Engineer: The target is a SPOR domain-containing protein from Flavobacteriales: MRFFIITFLFSISYSFCQKTEGILKIDQDSLVSKIIELKIKINEEVYASQFYSIQLYYGSYETAKIIESDTKKRFPDESVRLTFETPNYKVQIGPYRGFKKTNDLLKSLKKIYPSAFLIEPKNNL

The starting nanobody, numbered sequentially along its chain, is: QVQLQESGGGLVQAGGSLRLSCAASGSTSSIFLMGWYRQAPGKEREFVAGILRAGGTLYADSVKGRFTISRDNDTVYLQMNSLKPEDTAVYYCAAVVADPRGRGSGTEYWGQGTQVTVSS

Analyst: All structures and substitution effects here are computed predictions, not measurements.

Engineer: What does Gly56Ser + Gly102Ser do to the binder?

Analyst: Predicted binding is reduced. Gly56 in CDR2 only grazes the target's Asp70 and Arg74, as Gly102 in CDR3 does its Ser115 and Phe117. The candidate has no reliable pose, so the cause is unclear.

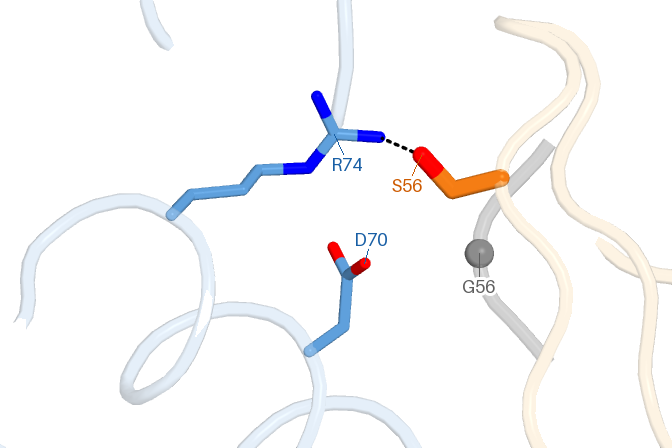
Gly56Ser is shown with the old residue in gray, the new in orange, and target Asp70 and Arg74 in blue. These views use one predicted model apiece and draw its polar contacts as dashes; only those that persist from model to model count as bonds in the text.

Engineer: And Arg103Pro, in CDR3?

Analyst: It underperforms the starting design in silico. Arg103 rests against the target's Phe117, whereas the proline candidate cannot be placed with confidence. Proline may restrict the loop unfavorably.

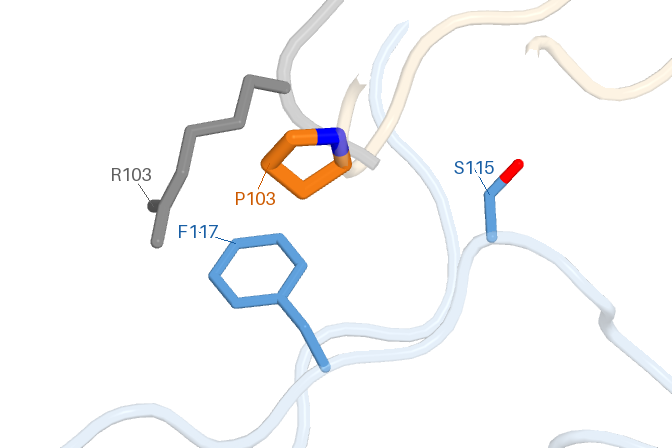
Arg103Pro appears with target Ser115 and Phe117.

Engineer: What about Ser105Ala, in the same loop?

Analyst: Predicted binding is greatly improved, making this the running best. Serine only brushes the target's Tyr58, Gly59 and Asn88, while alanine settles against Tyr58, suggesting that a small nonpolar group suits that ring. Elsewhere, binder Arg45 gains a salt bridge to target Glu62, and binder Leu52 and Leu58 reach target Tyr113 and Asp70, respectively. Binder Leu33 leaves target Thr63.

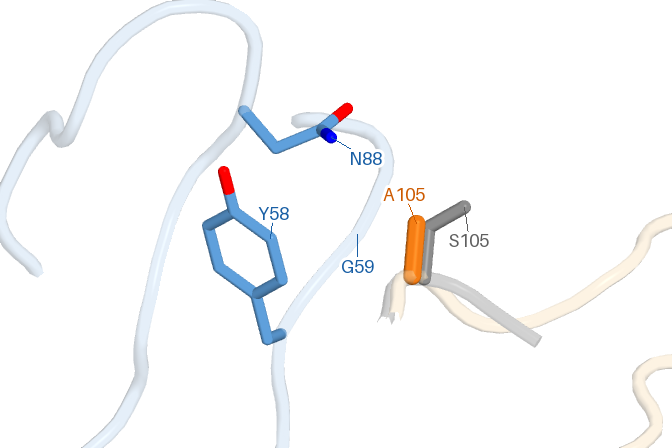
Ser105Ala is shown beside target Tyr58, Gly59 and Asn88.

Engineer: With Ala105 kept, how does Phe32Met + Gly56Arg + Val96Ala fare?

Analyst: It underperforms by a wide margin in silico. Arg56 forms a salt bridge with the target's Asp70, but Met32 loses phenylalanine's contact with target Pro114, and Ala96 loses valine's with target Tyr57. Binder Thr57's backbone hydrogen bond to target Lys73 also disappears. Thinner hydrophobic packing may outweigh the new charge pair.

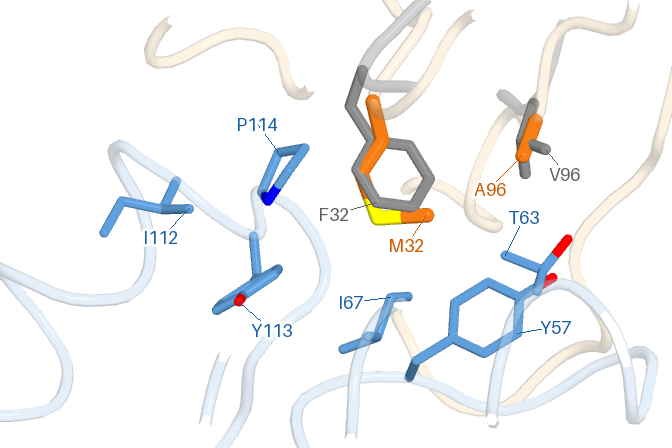
Phe32Met + Val96Ala is drawn with target residues including Tyr57, Thr63, Ile67 and Pro114.

Engineer: What happens with Arg101Asp + Ala105Ile?

Analyst: Predicted binding is sharply reduced, and no dependable pose emerges. Arg101 only skims the target's Phe117, while Ala105 lies against its Tyr58. Isoleucine may be too bulky there, though the charge reversal could also matter.

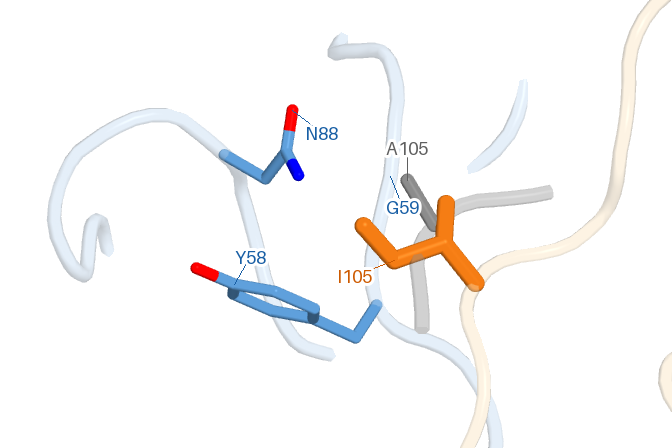
Ala105Ile appears beside target Tyr58, Gly59 and Asn88.

Engineer: And Gly55Phe + Leu58Asn + Arg103Glu?

Analyst: This candidate heavily underperforms the running best in silico. Asn58 trades leucine's packing against the target's Ser69 and Asp70 for contact with its Ile66 and hydrogen bonds to its Ser69 and Lys73. Position 55 still hardly reaches target Arg74, and position 103 still meets target Phe117. Binder Arg45 loses its salt bridge, but the contacts single out no cause.

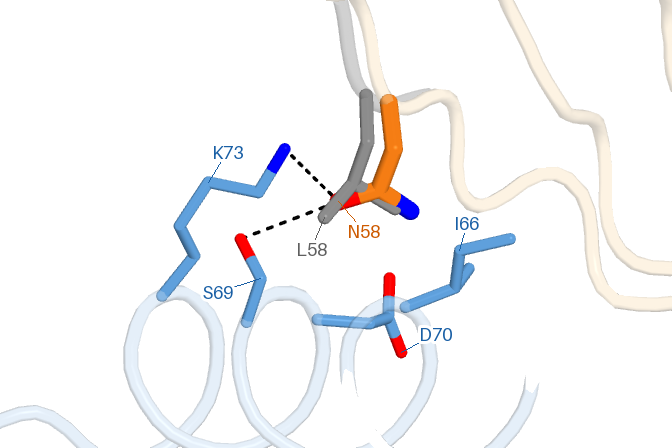
Leu58Asn is shown with target Ile66, Ser69, Asp70 and Lys73.

Engineer: How about Ala105Thr + Glu108Phe?

Analyst: Predicted binding is greatly reduced, with the binder's placement uncertain. Glu108 hydrogen-bonds to the target's Ser60 and Thr63, which a phenylalanine side chain cannot do. Threonine adds bulk and a hydroxyl beside target Tyr58. Either could be responsible.

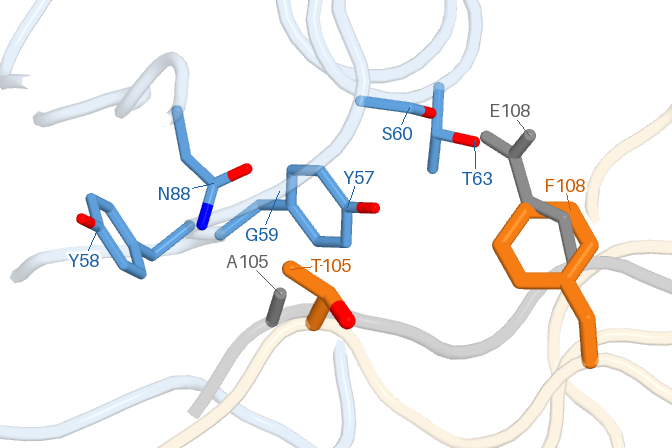
Ala105Thr + Glu108Phe appears with target residues including Tyr58, Ser60 and Thr63.

Engineer: What comes of Leu52Ile + Ala98Gln + Asp99Met?

Analyst: It underperforms severely in silico. In the running best, Leu52 contacts the target's Asp70 and Tyr113, Ala98 meets its Pro114, and Asp99 makes a backbone hydrogen bond with its Ser115. Without a trustworthy pose for the candidate, the contacts cannot explain the loss.

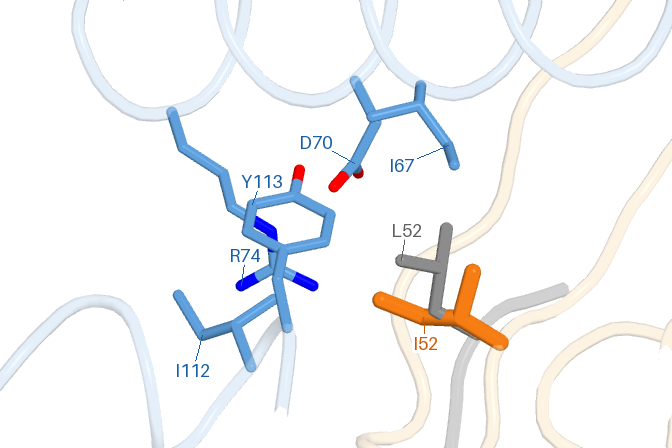
Leu52Ile is drawn with target Ile67, Asp70, Arg74, Ile112 and Tyr113.

Engineer: And Ser30Arg + Leu58Tyr + Ala98Pro?

Analyst: Predicted binding is improved, and all three join the running best. The binder's new Tyr58 keeps leucine's contacts with target Ser69 and Asp70, adds target Ile66, and hydrogen-bonds to Asp70. A ring with a hydroxyl plausibly suits this partly polar helix, though its contribution is not isolated. Pro98 meets target Pro114 as alanine does, and neither residue at 30 makes a lasting contact. Binder Leu33 regains target Thr63, while binder Arg45 loses its salt bridge and Leu52 parts from target Tyr113.

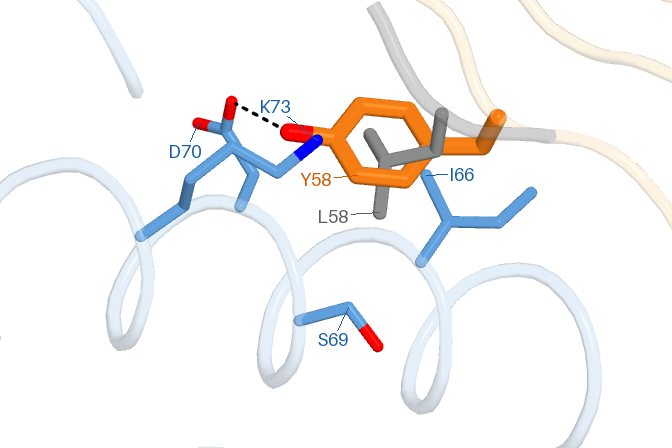
Leu58Tyr is shown with target Ile66, Ser69, Asp70 and Lys73.

Engineer: From there, what does Arg103Pro + Thr107Gln do?

Analyst: Predicted binding is much reduced. Pro103 still touches the target's Phe117, and position 107 has no consistent contact either way. Binder Gly104 gains a backbone hydrogen bond with target Tyr58, but Ala105 loses its packing there, and binder Phe32 leaves target Ile67. Since Arg103Pro also underperforms alone, proline may be reshaping the loop.

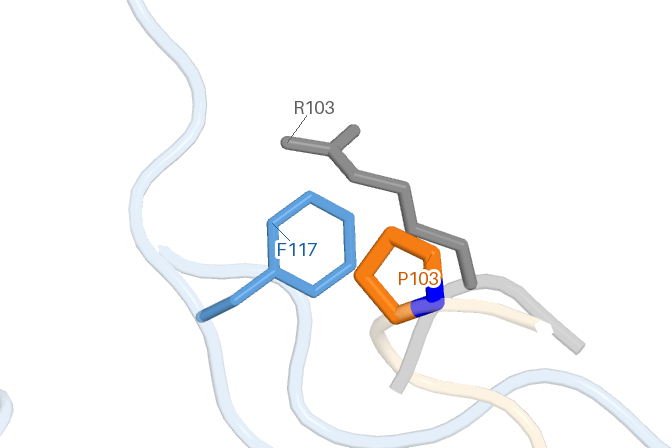
Arg103Pro appears beside target Phe117.

Engineer: What about Leu52Glu + Ala54Asp, in CDR2?

Analyst: The pair strongly underperforms in silico and yields no reliable pose. Leu52 lies against the target's Asp70, and Ala54 against its Ile112. Carboxylates would probably face repulsion from the first and a poor, nonpolar partner in the second.

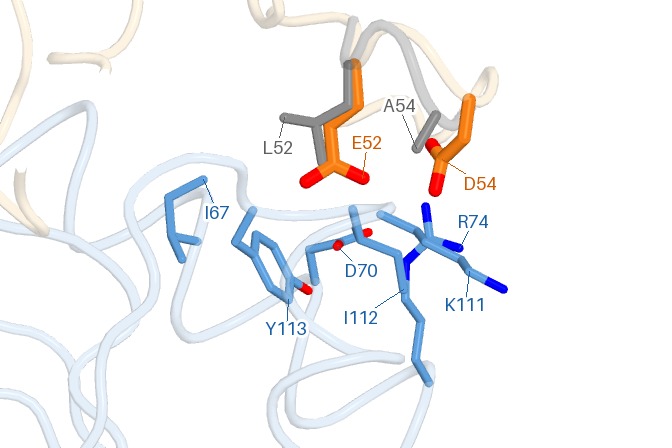
Leu52Glu + Ala54Asp is laid onto the earlier design's pose, with target residues including Asp70, Arg74 and Ile112.

Engineer: How does Phe32Asp + Tyr58Ile + Arg103Phe compare?

Analyst: Predicted binding is steeply reduced, and the complex cannot be modelled confidently. Aspartate puts a charge where Phe32 meets the target's Tyr57, Ile67 and Pro114, while isoleucine cannot supply tyrosine's hydrogen bond to target Asp70. Both are plausible costs, and the effect of Phe103 near target Phe117 cannot be separated from them.

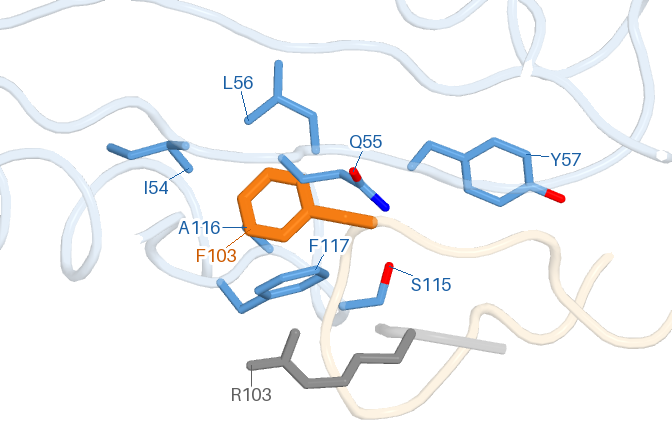
Arg103Phe is overlaid on the earlier design's pose, with target residues including Gln55, Ser115 and Phe117.

Engineer: And Val97Thr + Gly102Arg?

Analyst: It outperforms the running best in silico, and both substitutions carry forward. Position 97 makes no steady contact before or after. Gly102 grazes the target's Gln55, Tyr58, Ser115 and Phe117, and Arg102 just as lightly meets its Tyr58 and Asn88. However, binder Gly104 and Ala105 gain backbone hydrogen bonds with target Tyr58 and Ser115, respectively, so the benefit may come through loop shape.

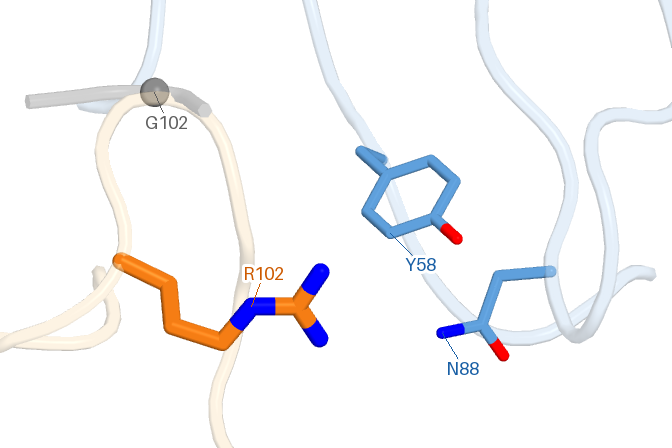
Gly102Arg is shown near target Tyr58 and Asn88, with the old binder laid onto the new pose.

Engineer: What does Arg102Met do?

Analyst: Predicted binding is essentially unchanged, so Arg102 stays. Methionine packs against the target's Tyr58, which arginine only brushes, yet brings no clear gain. A positive charge seems unnecessary here.

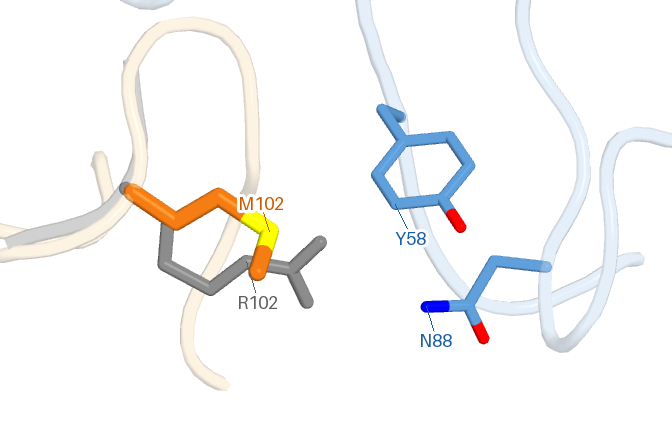
Arg102Met appears with target Tyr58 and Asn88.

Engineer: How about Gly104Ile + Ala105Pro?

Analyst: It underperforms greatly in silico. Pro105 contacts the target's Tyr58 and Asn88, and binder Pro98 reaches target Ser115, while Arg102 replaces Arg103 against target Phe117. But both substituted positions lose their backbone hydrogen bonds, and Ile104 scarcely touches target Tyr58. These less flexible residues probably disturb the backbone pairing.

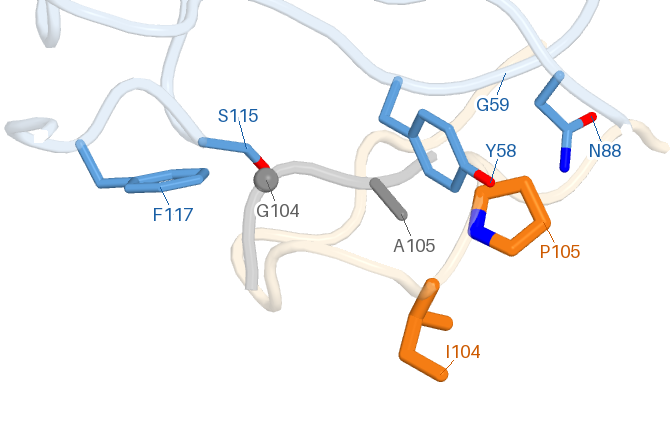
Gly104Ile + Ala105Pro is drawn with target Tyr58, Gly59, Asn88, Ser115 and Phe117.

Engineer: Which design is best overall?

Analyst: The one carrying Ser30Arg + Leu58Tyr + Val97Thr + Ala98Pro + Gly102Arg + Ser105Ala far outperforms the start in silico and has a confidently modelled interface. Its sequence is: QVQLQESGGGLVQAGGSLRLSCAASGSTSRIFLMGWYRQAPGKEREFVAGILRAGGTYYADSVKGRFTISRDNDTVYLQMNSLKPEDTAVYYCAAVTPDPRRRGAGTEYWGQGTQVTVSS

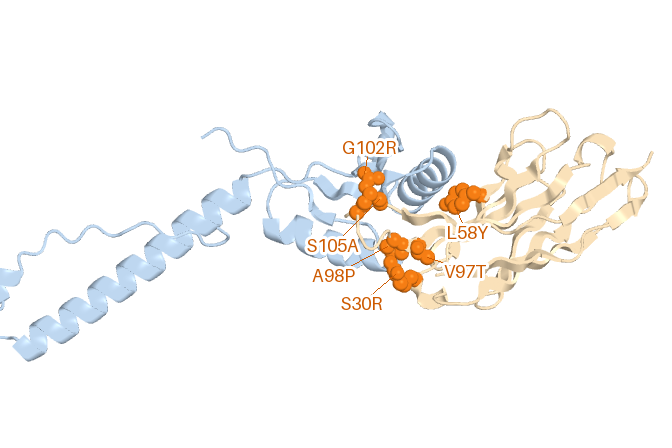
The whole final complex shows the target in pale blue, the binder in pale orange, and side chains that differ from the start as orange spheres.

Engineer: What does this target want from a binder?

Analyst: The predictions favor a CDR3 lying close along the target strand at Tyr58, with binder Gly104 and Gly106 bonding backbone to backbone and a small nonpolar residue between them. Ala105 is the only improvement isolated by a single substitution. Nearby, they favor Arg103 against target Phe117 and a hydrogen-bonding Glu108 at target Ser60 and Thr63, while position 102 accepts arginine or methionine.

They also favor hydrophobic cover from binder Phe32, Val96 and Pro98 over the target's Tyr57 and Pro114, and from Ala54 on target Ile112. Binder Leu33, Tyr37, Phe47, Leu52 and Tyr58 line the target helix from Glu62 to Lys73, with that last tyrosine hydrogen-bonding to Asp70.

The predictions disfavor proline at binder position 103. On weaker evidence, from combined substitutions, they also argue against larger residues at 104 and 105, acidic residues at 32, 52 and 54, trimming the hydrophobic side chains at 32 and 96, and removing the polar group at 108.